Antibody Fv designs against a DUF4440 domain-containing protein from Algoriphagus

A tyrosine near the target's C-terminus marked the site, on a strand flanked by hydrophobic side chains and a loop carrying an adjacent glutamate and arginine. The target was a DUF4440 domain-containing protein from Algoriphagus, and the binder was an antibody Fv. All structures and binding effects described here were computed, and none was tested experimentally.

Target sequence: MQNFLIVLSFIFLFQSKPPELEYSLLNQVVGENGIKSIRSEFYSPKDKFRTYGEFSLAFERDILDPTKSFNLDSLFTGQQIRAFEQSLQTEKPKKVKPKMIQAQLSKTGYQLSFPLIQEGKNEEIYGLVFENVMSMESGGVILKLYRKEGKKWTLLHQTYVAIS

Starting Fv: VH: EVQLQQSGPELVKPGASVKISCKASGYSFNIYLMNWVKQSPEKSLEWIGEMNSFFNIITYNQNFKAKATLTVDQSSSTAYMQLKSLTSEDSAVYYCARLELKGFFLKFLGLSVWGTGTTVTVSS VL: DIQMTQSPASLSASVGATVTITCRTSENINNRVAWYQQRQGKSPQLLVYAASNLADGVPSRFSGSGSGTQYSLKINSLQSEDVARYYCQHYIRLPLTFGGGTQLEIK

Here is the predicted structure of the unmutated complex.
């Protein structure tokens, strides 16, 4: 009886591939950061990745707290890191779906990327989000890595990947 | 084509202060992540500190917190390091060195551009 | 602080030889290693970053390798202009630390 219920739960979880994980992360990002409005088009981090090492180097140290570093190899295999790099070059949705986002849509302001959802080591689920922050003094793009923990996402690391 | 031009040699008495400049020249340049390094007469290299002028974050090697003060003048593209209370142990060549931040991913290439060096000699 | 133990302290070899300089680290630095060349009377120059990537303009006879806590700089077909002092350095986080250096001479 219990095994049958567990199997049904897993089947139900794997039957649908709508962007529910992506929007759960987006909605957490907007809620936790006090973001009331985001741009209606997703930020697209254009073709900046060349090799496996370039992505990994973006996580070597925190530009805001440079006494910390973040080791991707503890969370991902080399193959999984390459999968992140390849995924950044695939076509993504261009427009935010109004019915799925818990923020007002605008032509200006904060802009989020469509999240990249990736399995890491030990079957943990990770989400990667770029944040285009045009309203800051200098402007820039922040890369954020989250781990899924139950119904919530935990921010593990963030760093600037472009400034000015 | 990017160069970091440092101020000239300093000959000073014990107890004095010096202020070393590091001016960026050449093609488009920023000084957002400027590092400072001491090279002893024995040729050892020791990191002094880093100035992140984009976020105004300064990180010092603990051995230099009472010795060095890092500042920057963005309008003139010049970084500065002041060394105070000089002793003979402070006689060295001092370098500024930039951690390069460019492109979409900010690549950390180690210290990719080094200044010309400033020799400080503290006379007895 | 991360300790960088570089060896040998000095090295003498003939033109055309292959030489190797090693650097051991007190903890895993995940390939965040740079190698510098400093010629007499000059500023250091970046040779290698991320353990194995050659900086722009560096001759292909230079190569870096290693992982974890052990890294190497190799110079193949040694030339007279390679007389210099060489340093390893980690950049995984602040504070930055350097190896003690290796003085390379030609026999």
């Amino acid at each position: 009886m219990q095994n049958f219920l567990i199997v049904l739960s897993f089947i139900f979880l794997f039957q649908s591939k709508p962007p529910e994980l992506e929007y759960s992360l987006l909605n957490q990002v907007v809620g936790e950061n006090g973001i009331k409005s985001i741009r209606s088009e997703f930020y697209s981090p254009k073709d900046k990745f060349r090799t496996y090492g370039e992505f990994s180097l973006a996580f070597e140290r925190d530009i805001l707290d440079p006494t910390k570093s973040f080791n991707l190899d503890s969370l991902f295999t080399g193959q999984q890191i390459r999968a992140f790099e390849q995924s950044l070059q695939t076509e993504k949705p261009k427009k935010v779906k109004p019915k799925m986002i818990q923020a007002q849509l605008s032509k200006t302001g904060y802009q989020l990327s469509f999240p990249l959802i990736q399995e890491g080591k030990n079957e943990e689920i990770y989400g990667l989000v770029f944040e285009n922050v045009m309203s800051m003094e200098s402007g820039g793009v922040i890369l954020k890595l989250y781990r899924k923990e139950g119904k919530k996402w935990t921010l593990l690391h963030q760093t600037y990947v472009a400034i000015s | 084509e990017v160069q970091l031009q440092q101020s000239g040699p300093e000959l000073v008495k014990p107890g004095a202060s010096v202020k070393i400049s590091c001016k960026a020249s050449g093609y488009s340049f920023n000084i957002y992540l400027m590092n400072w390094v001491k090279q002893s007469p024995e040729k050892s290299l020791e990191w002094i500190g880093e100035m992140n002028s984009f976020f105004n974050i300064i990180t010092y090697n603990q051995n230099f917190k009472a010795k060095a003060t890092l500042t920057v003048d963005q309008s003139s593209s010049t970084a500065y390091m002041q060394l105070k209370s000089l002793t003979s142990e402070d006689s060295a060549v001092y370098y500024c060195a930039r951690l390069e931040l460019k492109g979409f991913f900010l690549k950390f290439l180690g210290l990719s551009v080094w200044g010309t060096g400033t020799t400080v000699t503290v006379s007895s | 602080d991360i300790q960088m133990t570089q060896s040998p302290a000095s090295l003498s070899a003939s033109v055309g030889a292959t030489v190797t300089i090693t650097c051991r680290t007190s903890e895993n630095i995940n390939n965040r290693v740079a190698w510098y060349q400093q010629r007499q009377g000059k500023s250091p120059q970046l040779l290698v970053y991320a353990a194995s990537n050659l900086a722009d303009g560096v001759p292909s006879r230079f190569s870096g390798s290693g992982s974890g806590t052990q890294y190497s700089l190799k110079i193949n077909s040694l030339q007279s202009e390679d007389v210099a002092r060489y340093y390893c350095q980690h950049y995984i986080r602040l504070p930055l630390t350097f190896g003690g250096g290796t003085q390379l001479e030609i026999k």

Numbering runs sequentially along each chain and follows no antibody scheme. Binder residues are marked VH or VL, and unmarked residues belong to the target. At the start, VH Phe55 and VH Leu106 lay against the tyrosine, Tyr160, while VH Glu50 paired with Arg61 and VL Arg32 with Glu60. Each mutant was made from, and compared with, the best design up to that point, called the parent sequence.

The first mutant combined VH F54L and L99E. VH Phe54, in CDR-H2, had packed on Ser138 and Ile163, and VH Leu99, in CDR-H3, had grazed Arg61. In simulations of the complex, the mutant was predicted to bind about as favorably as the parent sequence, which was kept. VH Leu54 held only Ile163, while VH Glu99 formed a salt bridge with Arg61. The new charge pair may have offset the lost packing.

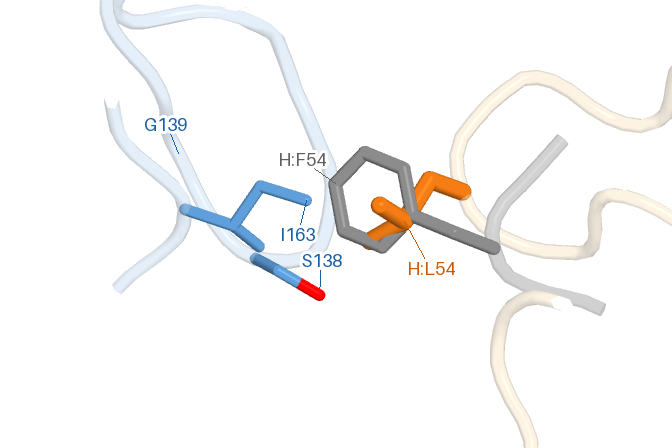
VH F54L near target Ser138 and Ile163, with the old side chain gray, the new one orange and target residues blue. Dashes in these pictures mark polar contacts in a single prediction; some don't hold up in repeat predictions, and the text doesn't count them.

VH N52D came with F104D and K107V. VH Asn52 had brushed Ile63 and VH Lys107 had brushed Glu54, whereas VH Phe104 had packed on Lys48, Val161 and Ala162. After these substitutions, the predicted affinity was higher, and the mutant became the parent sequence. The pose shifted: VH Asp52 hydrogen-bonded to Tyr160, VH Val107 packed on Leu57, and VH Asp104 only skimmed Lys48. VH Leu33 and VH Leu101 also settled against Tyr160. A closer fit around the tyrosine probably outweighed the lost phenyl ring, though no single substitution could be credited.

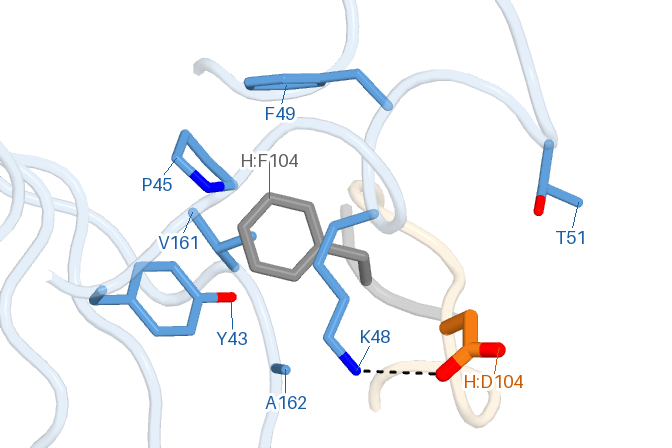
VH F104D near target Lys48, Val161 and Ala162.

VH L33W was paired with VL R93P. VH Leu33, in CDR-H1, had rested on Tyr160, and VL Arg93, in CDR-L3, on Thr67, Lys68 and Ser69. Bearing both substitutions, the Fv was predicted to bind less strongly, so neither was retained. VH Trp33 added Ile163 and VL Pro93 kept the same partners, but VL Arg32 lost a hydrogen bond to the Phe59 backbone. The bulky indole or the rigid proline may have displaced neighboring contacts.

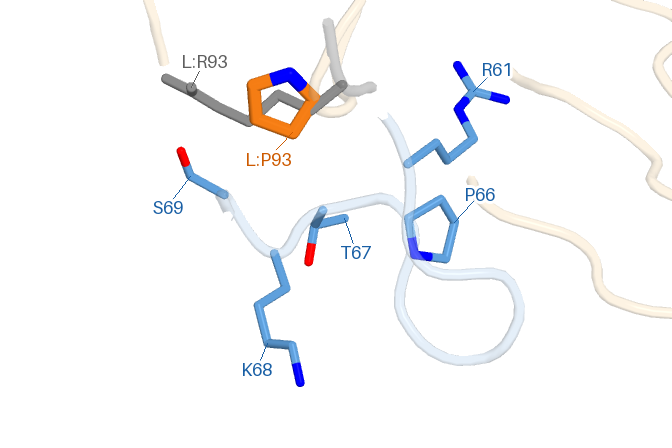
VL R93P beside target Thr67, Lys68 and Ser69.

Another mutant carried VH F54M, F55H and L99N. In the parent sequence, VH Phe54 had lain on Val133 and Ser135, VH Phe55 on Ile63, Ile142 and Tyr160, and VH Leu99 at the edge of Arg61. These substitutions greatly weakened modeled binding and were dropped. No reliable pose emerged, so new contacts could not be assigned. A polar histidine would plausibly suit the isoleucine-lined patch less well than phenylalanine.

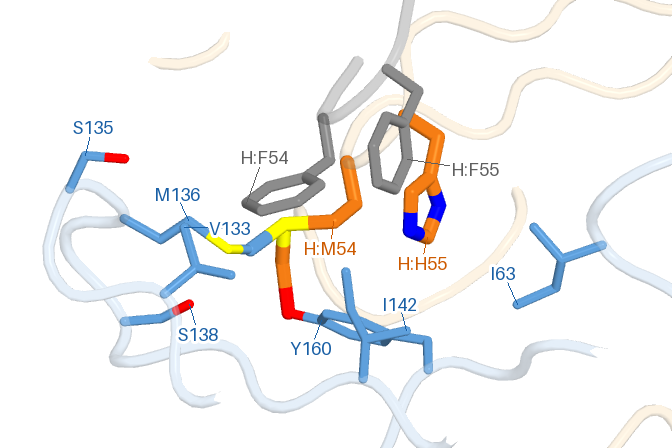
VH F54M and F55H near target Ile63, Val133, Ile142 and Tyr160.

VH T59A and L99M altered two lightly engaged positions: VH Thr59 had brushed Pro66 and Thr67, and VH Leu99 had brushed Arg61. In the modeled complex, this mutant was predicted to bind less favorably, and the parent sequence stood. Neither new side chain touched the target consistently. Such small contact losses explained little, and the old residues may have helped shape the binder's loops.

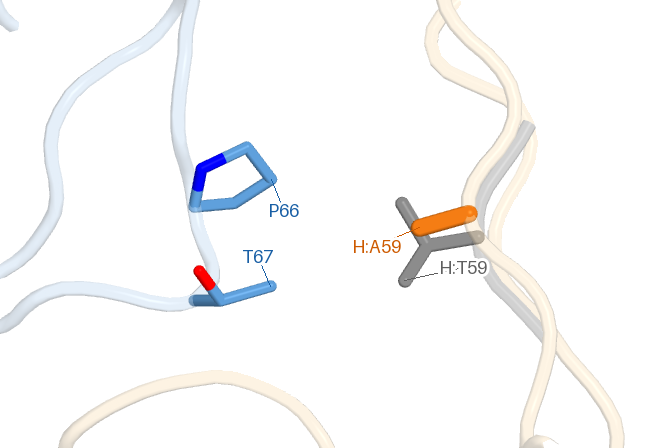
VH T59A beside target Pro66 and Thr67.

VH D104S and F108L both fell in CDR-H3, where VH Asp104 had skimmed Lys48 and VH Phe108 had packed on Glu60 and Tyr160. After the two substitutions, the computed affinity was lower, and both were discarded. VH Ser104 met Phe49, and VH Leu108 lay on Arg61 instead of the ring's former partners. VH Leu33 also left Tyr160, although VH Leu106 reached it. Leucine may have been too small to span Glu60 and the tyrosine.

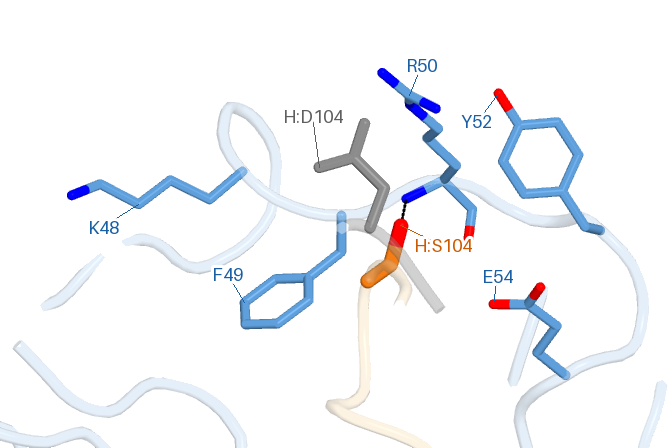
VH D104S near target Lys48 and Phe49, with the old binder laid onto the new pose.

VH S28M accompanied L101K. VH Ser28 had made no lasting target contact, while VH Leu101 had lain along the strand from Tyr160 to Ile163. With these substitutions, the Fv was expected to bind more strongly, and it became the parent sequence. VH Lys101 kept most of that packing, hydrogen-bonded to the Tyr160 backbone and made a main-chain hydrogen bond with Ile163. VH Met28 found no steady partner, but VH Asn30 bonded to the Ser164 backbone. Lysine probably suited the strand because its methylenes could pack while its amine reached a carbonyl.

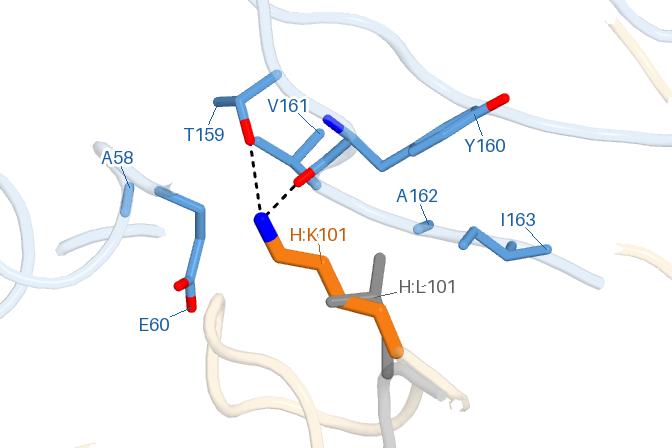
VH L101K along target Tyr160, Val161, Ala162 and Ile163.

VH K102P and G103F changed neighbors in CDR-H3. VH Lys102 had only grazed Ile163, and VH Gly103 had only grazed Lys48. The pair strengthened predicted binding and was carried into the parent sequence. VH Phe103 packed on Lys48, Val141 and Ala162 and made a backbone hydrogen bond to Lys48, while VH Pro102 lightly touched Lys48 and the target's C-terminus. VH Phe54 gained Tyr160 and Ile163. The ring likely covered nonpolar surface that glycine had left open, and proline may have stiffened the loop.

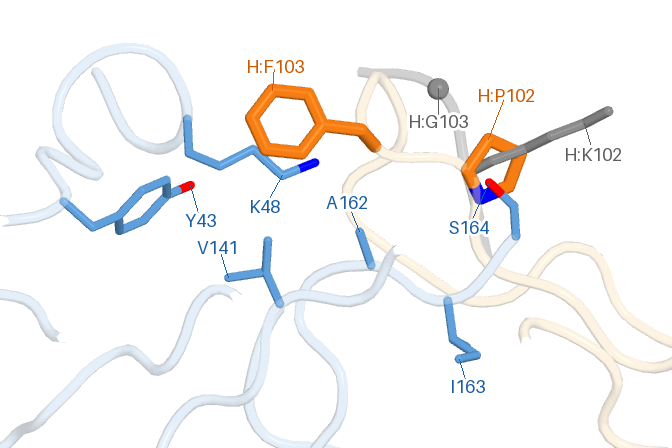
VH G103F and K102P near target Lys48, Val141 and Ala162, with the old binder laid onto the new pose.

VH I31L was combined with L106F. VH Ile31 had lacked a steady partner, and VH Leu106 had nestled against Phe49, Glu54 and Leu57. In simulations, the mutant was predicted to bind far less favorably, and it was set aside. VH Leu31 reached Ser138, and VH Phe106 kept Phe49 but traded the other two for Ala58. CDR-H2 also lost packing on Tyr160, Ile163 and Ile63, suggesting that the larger ring may have levered the Fv out of position.

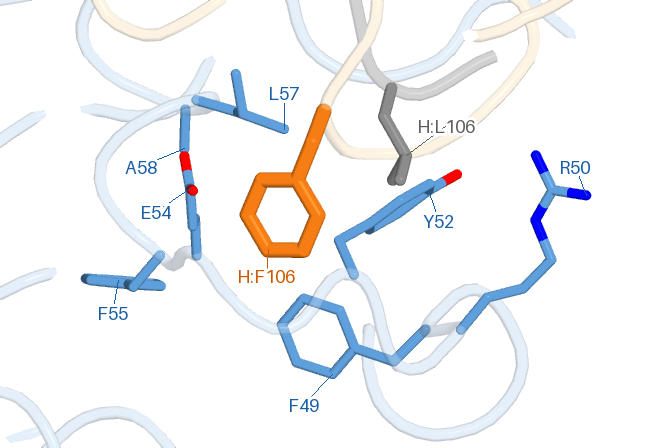
VH L106F among target Phe49, Glu54, Leu57 and Ala58.

VH I31L was also tried with VH F54K and VL R93K. VH Ile31 had been free of the target, VH Phe54 had packed on Val133, Tyr160 and Ile163, and VL Arg93 on Thr67 and Lys68. After these substitutions, the predicted affinity was lower, leaving the parent sequence unchanged. VH Leu31 stayed free and VL Lys93 kept both partners, but VH Lys54 only brushed Val133 and Tyr160, and VH Phe103 stopped packing on Lys48. A charge on the hydrophobic patch seemed the likeliest cause.

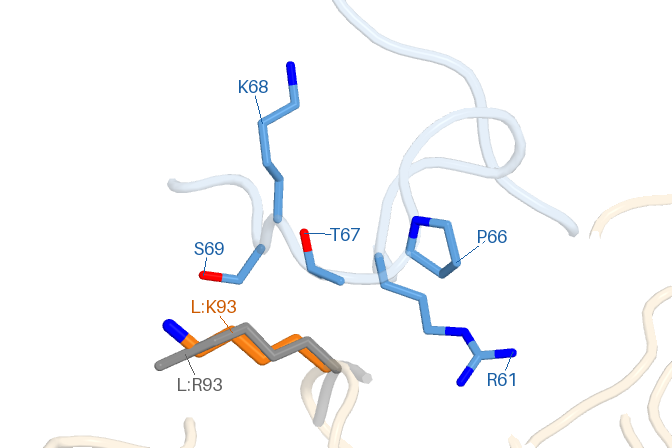
VL R93K beside target Thr67 and Lys68.

A further mutant joined VH I31L to F108E. Unlike the unengaged VH Ile31, VH Phe108 had packed on Glu60 and Tyr160, its backbone hydrogen-bonding to Glu60. Bearing these substitutions, the Fv was predicted to bind far less strongly, and they were not kept. The complex could not be modeled with confidence. Glutamate would have removed the ring and set a like charge beside Glu60, a plausible source of repulsion.

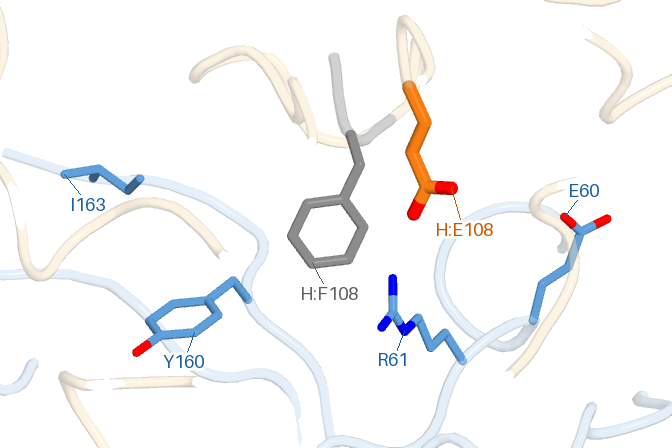
VH F108E near target Glu60, Arg61 and Tyr160.

VH E50D, I57P and P102G were introduced together. VH Glu50 had formed a salt bridge with Arg61, VH Ile57 had packed on Ile63 and Leu64, and VH Pro102 had skimmed Lys48 and the C-terminus. The combination sharply weakened computed binding and was abandoned. With no dependable pose, the cause remained open: aspartate might have fallen short of Arg61, proline might have distorted CDR-H2, and glycine might have loosened CDR-H3.

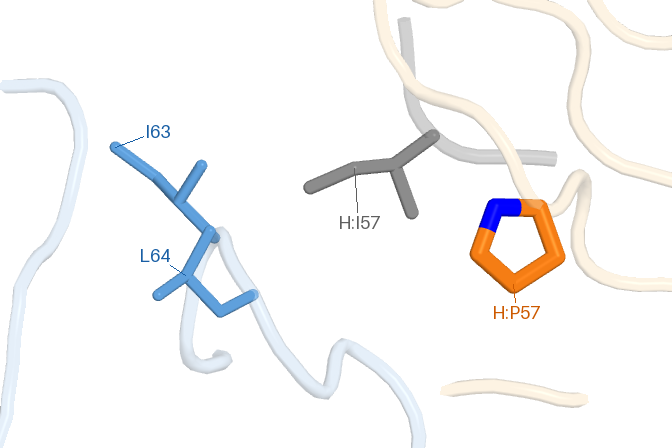
VH I57P beside target Ile63 and Leu64, with the mutant laid onto the earlier pose.

VH F54I came with K101V and L106N. VH Phe54 had covered Val133, Tyr160 and Ile163, and VH Leu106 had met Phe49, Glu54 and Leu57. VH Lys101, besides its strand contacts, had by then formed a salt bridge with Glu60. From simulations of the complex, the mutant was expected to bind less favorably, and the parent sequence remained. VH Val101 kept the main-chain bond to Ile163 but lost the salt bridge and the bond to Tyr160. VH Asn106 held only Phe49, and VH Ile54 lay on Ser138 and Tyr160. Lost polar bonds and thinner packing probably both contributed.

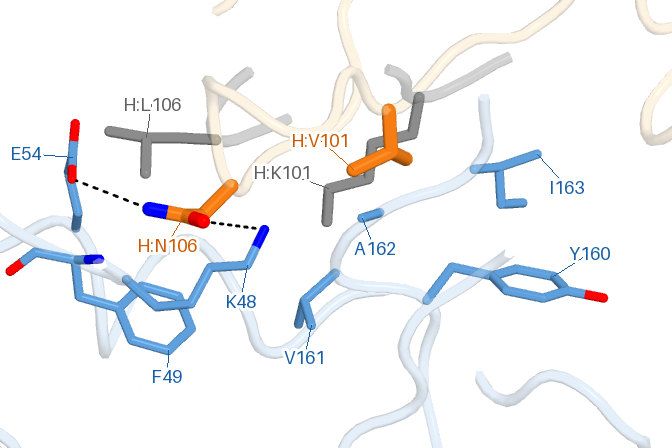
VH K101V and L106N near target Phe49, Glu54 and Tyr160 to Ile163.

VH N30R was paired with D52E. VH Asn30 had grazed Ser138, and VH Asp52 had hydrogen-bonded to Tyr160. After these substitutions, the modeled affinity was lower, and neither was adopted. VH Arg30 only brushed Glu137 and Ser164. VH Glu52 kept the hydrogen bond and packed on Tyr160, but VH Leu33, VH Phe54 and VH Phe55 all lost that ring. The extra methylene may have crowded them away.

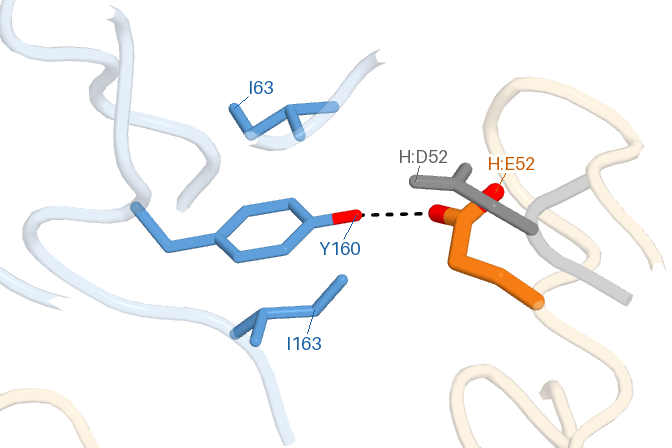
VH D52E near target Ile63, Tyr160 and Ile163.

VH I31F and L99S replaced VH Ile31, which had made no steady contact, and VH Leu99, which had just reached Arg61. Carrying both, the Fv was predicted to bind far less strongly, and the parent sequence was retained. No trustworthy pose was obtained. The sparse original contacts did not explain the drop, which may have reflected disturbed packing within the binder.

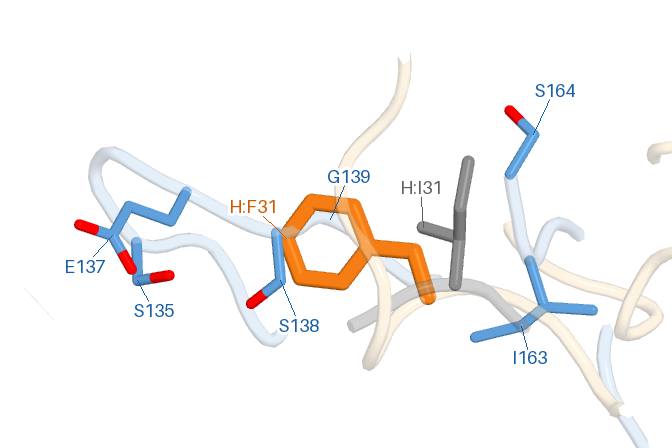
VH I31F near target Glu137, Ser138 and Ile163, with the mutant laid onto the earlier pose.

The best design overall carried VH S28M, N52D, L101K, K102P, G103F, F104D and K107V, with VL unchanged. It was predicted to bind far better than the starting Fv, through a confidently modeled interface in which VH Met28 also reached Ser138.

Final Fv: VH: EVQLQQSGPELVKPGASVKISCKASGYMFNIYLMNWVKQSPEKSLEWIGEMDSFFNIITYNQNFKAKATLTVDQSSSTAYMQLKSLTSEDSAVYYCARLEKPFDFLVFLGLSVWGTGTTVTVSS VL: DIQMTQSPASLSASVGATVTITCRTSENINNRVAWYQQRQGKSPQLLVYAASNLADGVPSRFSGSGSGTQYSLKINSLQSEDVARYYCQHYIRLPLTFGGGTQLEIK

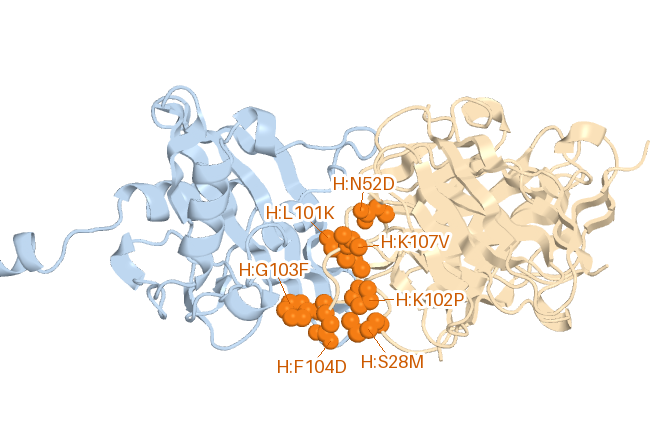
The final complex, with the target pale blue, the binder pale orange and side chains differing from the start as orange spheres.

The predictions favored a binder that surrounded Tyr160, with a short hydrogen-bond acceptor at VH 52, leucine at VH 33 and phenylalanines at VH 54, 55 and 108. Along the same strand they favored lysine at VH 101, bonding to the backbone and pairing with Glu60, then proline and a phenyl ring over Lys48, Val141 and Ala162. Moderate aliphatic side chains at VH 106 and 107 suited Leu57, as isoleucine at VH 57 suited Ile63 and Leu64. The salt bridges from VH Glu50 to Arg61 and VL Arg32 to Glu60 were present at both start and finish, as was the main-chain bond from VL Leu94 to Pro66.

The models disfavored polar or charged replacements for the interface rings at VH 54, 55 and 108, especially an acid beside Glu60, and extra bulk at VH 33, 52 or 106. No mutant altering VH Ile31 or VH Leu99 improved predicted binding, although both lay largely clear of the target. Because every mutant combined substitutions, these preferences for individual positions remained inferences.